The binder covered a helical face of an HPt domain-containing protein from Moritella, where a strip of leucine, alanine, isoleucine and tyrosine side chains is bordered by glutamates and arginines. All complexes were modeled, and the binding outcomes drawn from them are predictions, not measurements.

Target sequence: MNIDISDSLRHFFGRYSEERRLPLYRALVEELVNIHQQTALVDNDEKLNALKHQLKGICRYLSLALDEQINMMATLGQLHCLTDNIYGQVAAIEDEL

Starting design, a 63-residue minibinder: MSAEEKYLKKVRSVKRELAKKAKSPDAYTAGLGVAFFLALDPEISEEEVRRRALEAVEKAESQ

The predicted pose of the binder on its target:
């Protein structure tokens, strides 16, 4: 499933001065990378729920309406793929910041 | 240490505790929001950013 969040990300970062965008961007990237890595290393239901909550929290902070997509993830593998897609779109906007 | 590195250090000081203590998406958002906002202020120490972010998590959890 393809989601496109690029315009939402541009609007989110557009609320901040240039001085503030890059630190915020790097903090966001680190958080996404951390979740992405954990979905590759962990195999239990408790961790799946925790990672889904964390990803939903990040997305809500960014004003991304992805609750349904994240709720549909039933396995760490599915969450890994979704997180990879989100990370890729976040990474793609770096040159605009 | 650059200003950016100082900002990231403050945010990182909260990360593990957020993952551990925020039991809902709203609590996680609240903690992240406080951490990201306060880390930009050079007058606010790493310890104070962490304390305030976790306070926001606790408040969100009680609602």
């Amino acid at each position: 499933m393809n989601i496109d969040i690029s315009d939402s990300l541009r609007h989110f970062f557009g609320r901040y001065s240039e001085e503030r965008r890059l630190p915020l961007y790097r903090a966001l990237v680190e958080e996404l990378v951390n979740i992405h890595q954990q979905t590759a290393l962990v195999d239990n239901d408790e961790k799946l729920n925790a990672l889904k909550h964390q990803l939903k929290g990040i997305c809500r902070y960014l004003s991304l309406a992805l609750d349904e997509q994240i709720n549909m993830m039933a396995t760490l593998g599915q969450l890994h793929c979704l997180t990879d897609n989100i990370y890729g779109q976040v990474a793609a906007i770096e040159d605009e910041l | 240490m650059s200003a950016e590195e100082k900002y990231l250090k403050k945010v990182r000081s909260v990360k593990r505790e957020l993952a551990k203590k925020a039991k809902s998406p709203d609590a996680y958002t609240a903690g992240l929001g406080v951490a990201f906002f306060l880390a930009l202020d050079p007058e606010i120490s790493e310890e104070e950013v962490r304390r305030r972010a976790l306070e926001a998590v606790e408040k969100a959890e009680s609602q």

Every change below was made in the binder.

## Design 1: K15->R/F36->L

K15, on binder helix 1, formed a salt bridge with target E30, while F36, on helix 2, lay against target L24, A27 and Y61. The pair of changes far outperformed the start in silico and became the working design. R15 bridged both E30 and E31 of the target and reached N34, plausibly because its broad guanidinium group can serve neighboring carboxylates. L36 kept the L24 and Y61 contacts. Neither change could be credited alone.

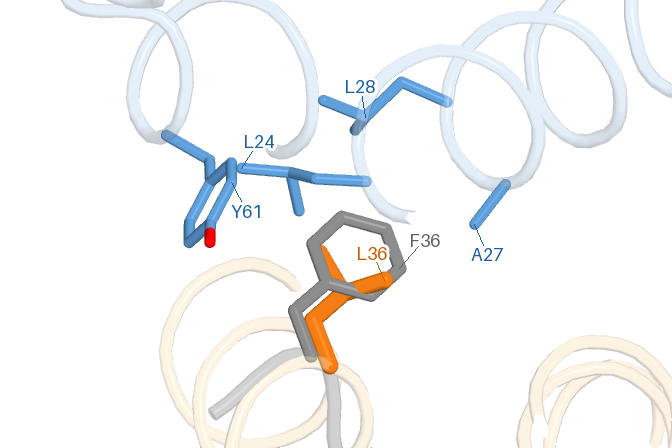
F36->L, with the old side chain gray, the new one orange, and target L24, A27, L28 and Y61 blue. Dashes in these pictures mark polar contacts in a single prediction; the discussion ignores those that don't recur across predictions.

## Design 2: T29->N/G33->F

On helix 2, T29 hydrogen-bonded to the backbone of target G57 and rested against Y61, which binder G33 only grazed. The changes were computed to be strongly unfavorable. No reliable binding mode emerged; a phenyl ring may not have fitted where glycine had been.

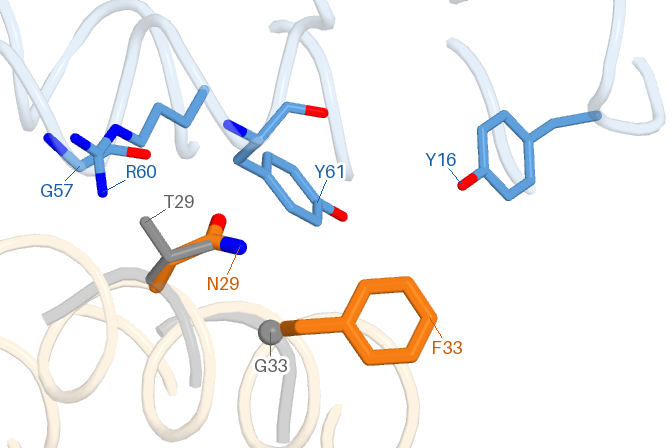
T29->N/G33->F beside target Y16, G57, R60 and Y61.

## Design 3: T29->N/L36->F

T29 held its hydrogen bond to target G57, and L36 touched target L24 and Y61. This design underperformed the working design in silico. N29 contacted target G57, R60 and Y61 without that bond, and F36 added target A27 and L28. The lost bond or the bulkier ring could have outweighed the extra contact.

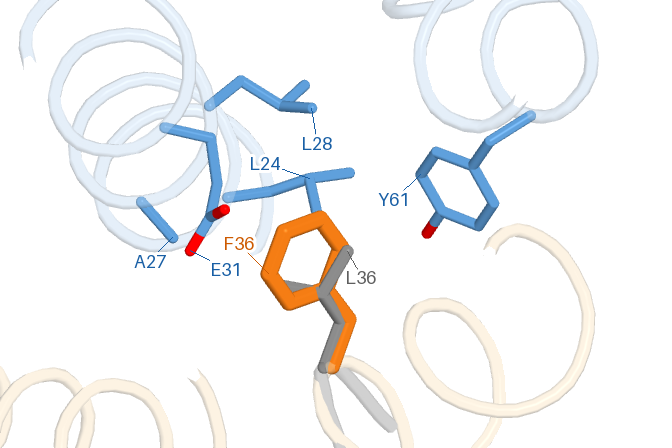
L36->F among target L24, A27, L28, E31 and Y61.

## Design 4: L36->F/E61->D

L36 sat against target L24 and Y61, whereas E61, on helix 3, had no lasting contact with the target. The combination was predicted to diminish binding. F36 gained target A27, and binder L32 gained target E31 and I58. Since D61 stayed off the interface, phenylalanine was the likelier cause, though the contacts did not explain why.

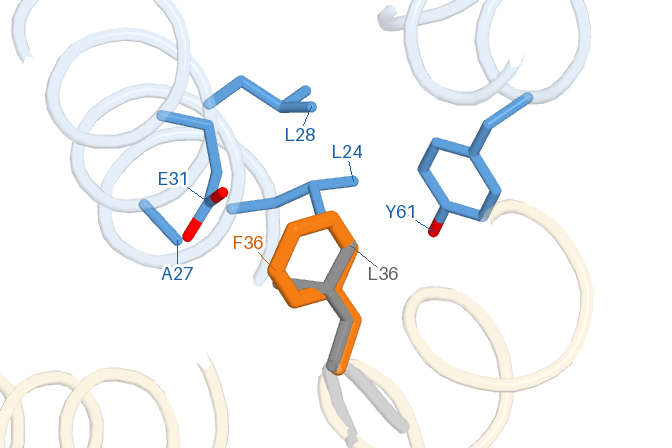
L36->F facing target L24, A27, L28, E31 and Y61.

## Design 5: A19->K/L36->F

A19, on helix 1, brushed target Q54, and L36 met target L24 and Y61. In silico, the design underperformed by a wide margin and could not be placed with confidence. The drop exceeded that of design 4, suggesting that a long, charged lysine was poorly accommodated.

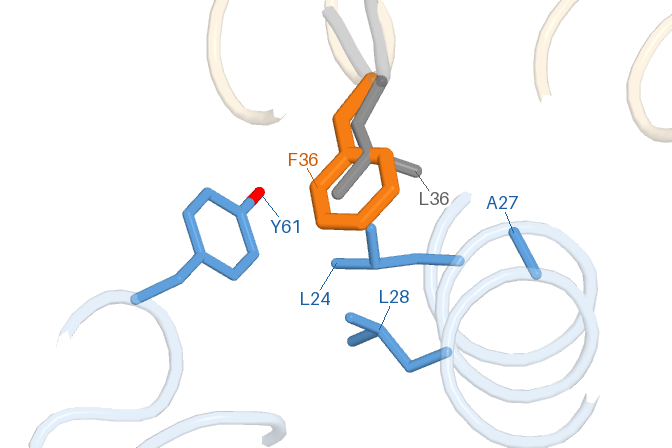
L36->F overlaid on the working design's pose, with target L24, A27, L28 and Y61.

## Design 6: T29->A/L36->F

T29 bonded to the target G57 backbone and shared target Y61 with binder L36. The replacements were predicted to diminish binding sharply. A29 touched target G57, R60 and Y61, and F36 again reached target A27. Alanine has no hydroxyl, so the missing hydrogen bond may have added to any cost of F36.

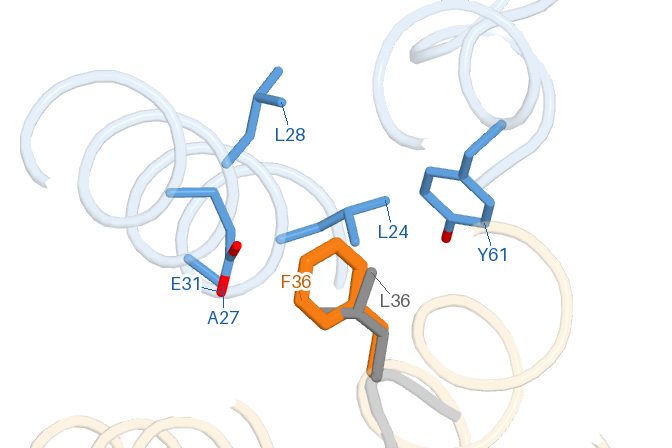
L36->F with target L24, A27, L28, E31 and Y61.

## Design 7: S24->T/T29->H

S24, in the loop before helix 2, had no regular target partner, while T29 sat against target G57 and Y61. This pair was computed to be highly unfavorable, and its placement was uncertain. Histidine may have been too large so near the target backbone, although the loop change could also have mattered.

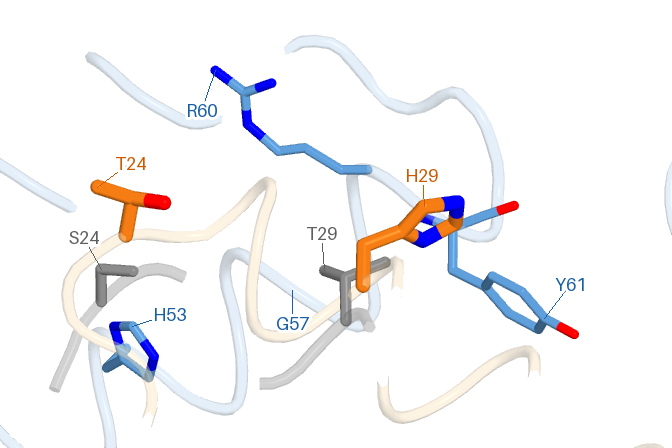
S24->T/T29->H near target H53, G57, R60 and Y61.

## Design 8: G33->Q/L36->F

G33 skimmed target Y61, one helical turn from L36, which leaned on target L24 and Y61. The design greatly underperformed in silico. Q33 now pressed against Y61, and F36 spread to target A27 and L28. Added bulk at both positions may have kept helix 2 from seating well.

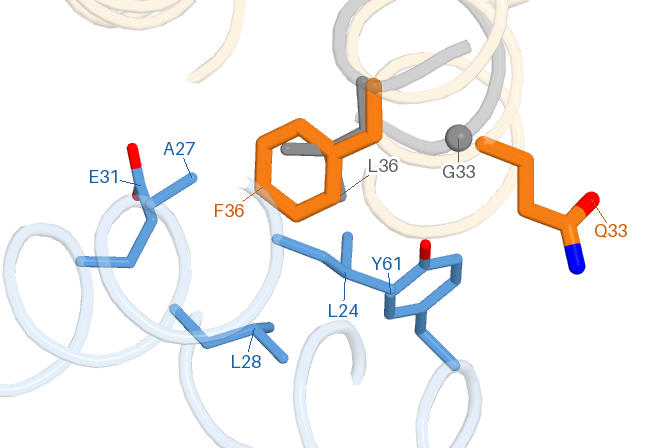
G33->Q/L36->F opposite target L24, A27, L28, E31 and Y61.

## Design 9: P25->D/Y28->Q

At the start of helix 2, P25 nestled against target H53, K56 and R60. Y28 hydrogen-bonded to target E31 and covered Q54 and G57. The changes were predicted to diminish binding greatly, and no dependable complex formed. Losing both rings probably removed packing that small or flexible polar groups could not replace.

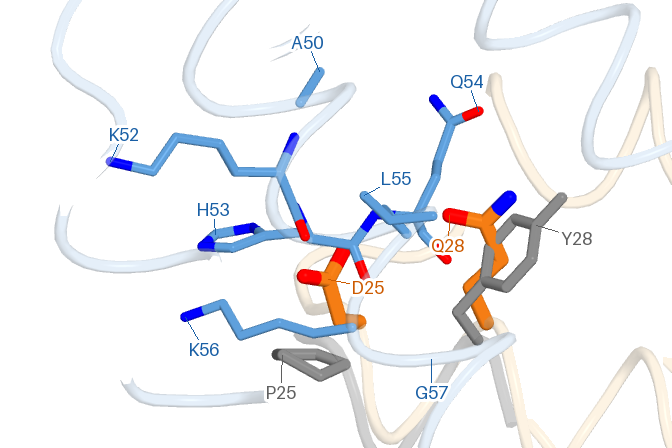
P25->D/Y28->Q overlaid on the working design's pose, with target residues including H53, Q54, K56 and G57.

## Design 10: A19->S/Y28->L

A19 lay at the edge of target Q54, which Y28 covered while bonding to target E31. The outcome was computed to be very unfavorable, with no well-defined binding mode. Leucine, like glutamine before it, lacks tyrosine's flat ring and far-reaching hydroxyl, a possible common cause, though neither was tested alone.

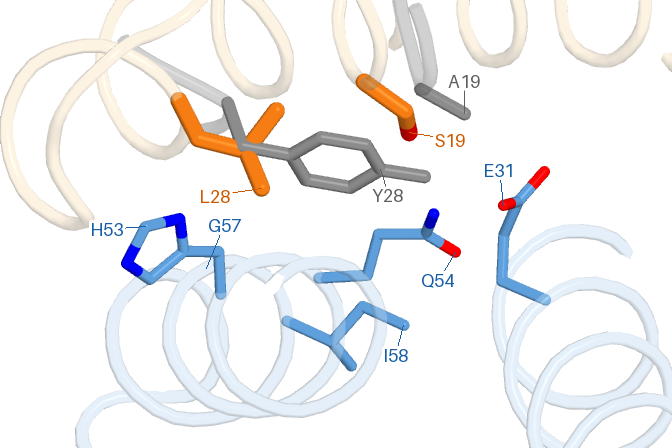
A19->S/Y28->L beside target E31, H53, Q54, G57 and I58.

## Design 11: Y7->W/L8->Q

On helix 1, Y7 contacted target P23, L24 and A27, and L8 contacted target R26, A27 and E30. This design underperformed heavily in silico, and its position on the target was unresolved. Tryptophan may have crowded the patch, or glutamine may have been too polar to bury against A27.

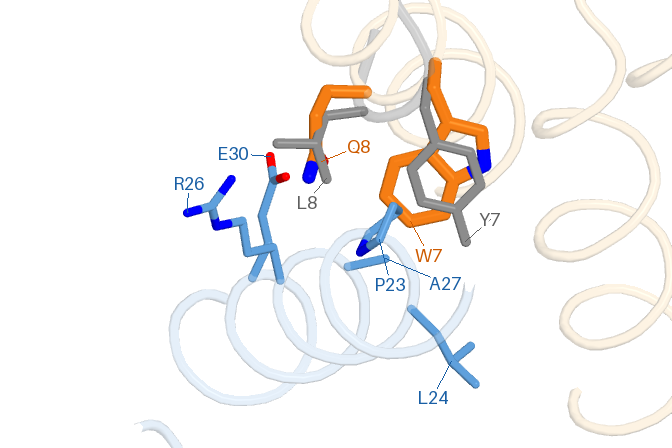
Y7->W/L8->Q with target P23, L24, R26, A27 and E30.

## Design 12: P25->D/G33->Y

P25 rested on target H53, K56 and R60, and G33 scarcely reached target Y61. Predicted binding diminished steeply, leaving no trustworthy contacts to inspect. Every design that enlarged G33 had fared poorly, consistent with limited room, but aspartate could also have been responsible despite the positive charges nearby.

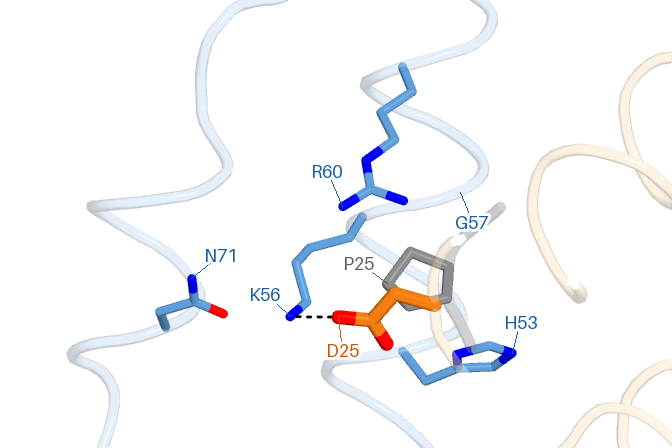
P25->D near target H53, K56, G57, R60 and N71.

## Design 13: E4->K/R12->H

From helix 1, E4 formed a salt bridge with target R26, and R12 formed one with target E30. Changing both was computed to be severely unfavorable. No convincing complex resulted. Lysine probably repelled R26, while the shorter, mostly neutral histidine would have paired poorly with E30.

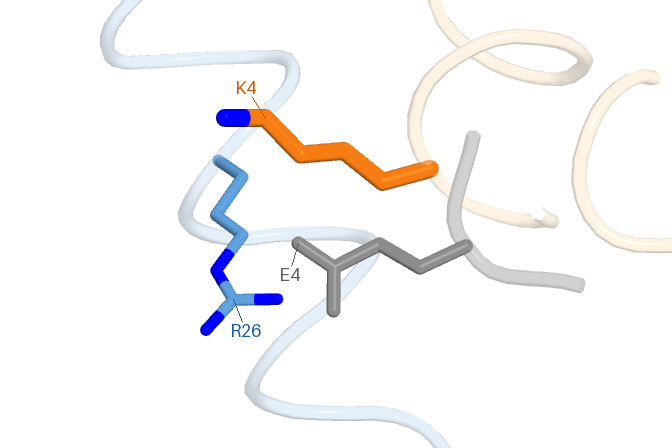
E4->K next to target R26.

## Design 14: P25->T/L40->W

At opposite ends of helix 2, P25 touched target H53, K56 and R60, and L40 touched target R20. These changes were predicted to boost binding over design 1, and both entered the working design. T25 hydrogen-bonded to target H53 while retaining K56 and R60, and W40 spanned target R20 and P23. The new hydroxyl, the broader ring or both may have helped.

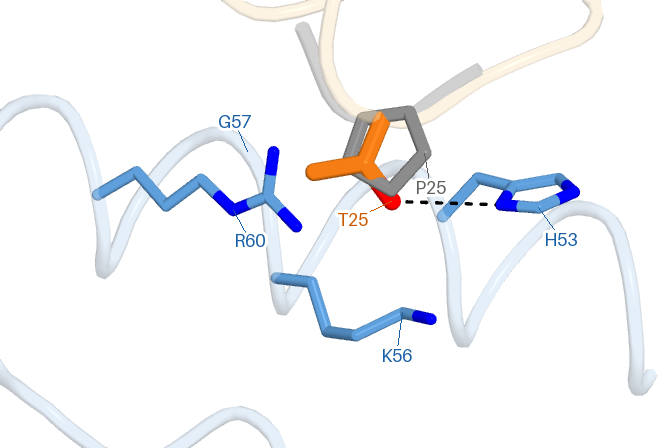
P25->T beside target H53, K56, G57 and R60.

## Design 15: L36->F/W40->L

L36 now contacted target L24, L28 and Y61, and W40 covered target R20 and P23. Reverting both far underperformed the working design in silico. F36 added target A27 and E31, L40 kept tryptophan's partners, and binder E4 lost target P23. These contacts did not account for so large a drop; side-chain shape may have mattered more.

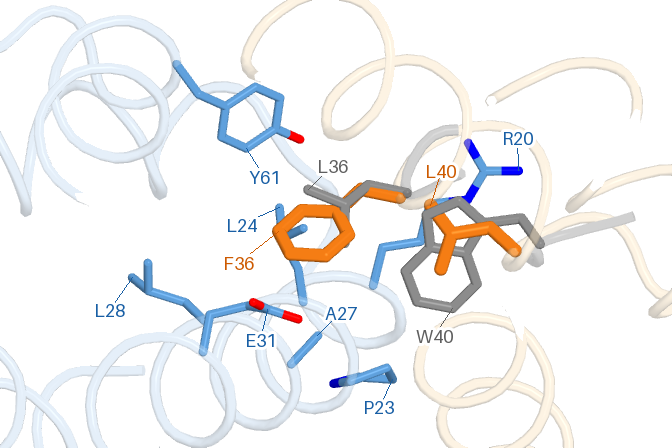
L36->F/W40->L along target R20, P23, L24, A27, L28, E31 and Y61.

## Design 16: T25->P/T29->N

T25 and T29 hydrogen-bonded to target H53 and the G57 backbone, respectively. Replacing them was predicted to diminish binding drastically. Neither P25 nor N29 stayed in contact with the target, and binder R15 lost its packing against target E31. Without the two hydroxyls, this end of helix 2 apparently lost its footing.

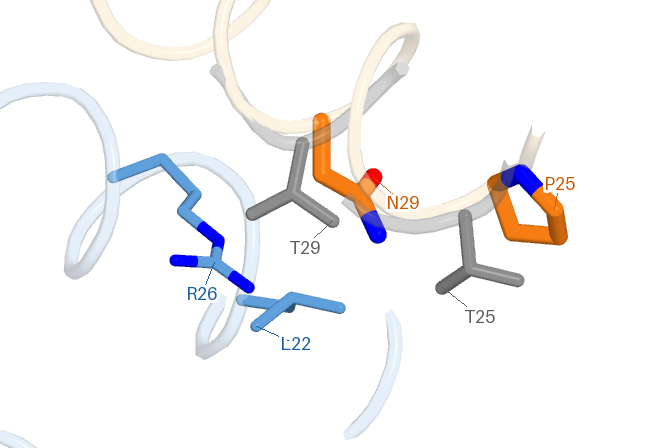
T25->P/T29->N, with the earlier binder overlaid on the new pose and target L22 and R26 drawn.

## The final design

Design 14 was the best overall. It carried K15->R/P25->T/F36->L/L40->W, far outperformed the start in silico, and had a confidently modeled interface.

Final sequence: MSAEEKYLKKVRSVRRELAKKAKSTDAYTAGLGVALFLAWDPEISEEEVRRRALEAVEKAESQ

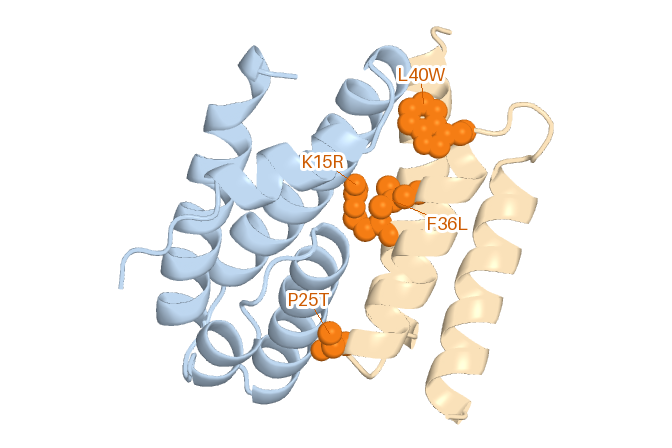
The final complex, with the target pale blue, the binder pale orange, and side chains that differ from the start as orange spheres.

## What the predictions favored

On binder helix 1, the predictions favored charges matched to the target's: E4 opposite target R26, R12 opposite E30, and R15 spanning E30 and E31. Beside them, binder Y7, L8 and V11 supplied nonpolar surface for target P23, L24 and A27.

On helix 2, they favored hydroxyl-bearing T25, Y28 and T29, bonded respectively to target H53, E31 and the G57 backbone, with binder D26 paired to target R60. Farther along, the preferred side chains were hydrophobic: L32 against target I58, L36 against L24, L28 and Y61, and W40 across R20 and P23.

Because changes came in pairs, preferences at single positions remained inferences. The predictions argued against enlarging binder G33 or A19, replacing Y28 or T29, and disturbing the salt bridges or nonpolar patch of helix 1. They also disfavored phenylalanine at position 36, even though it touched more of the target than leucine did.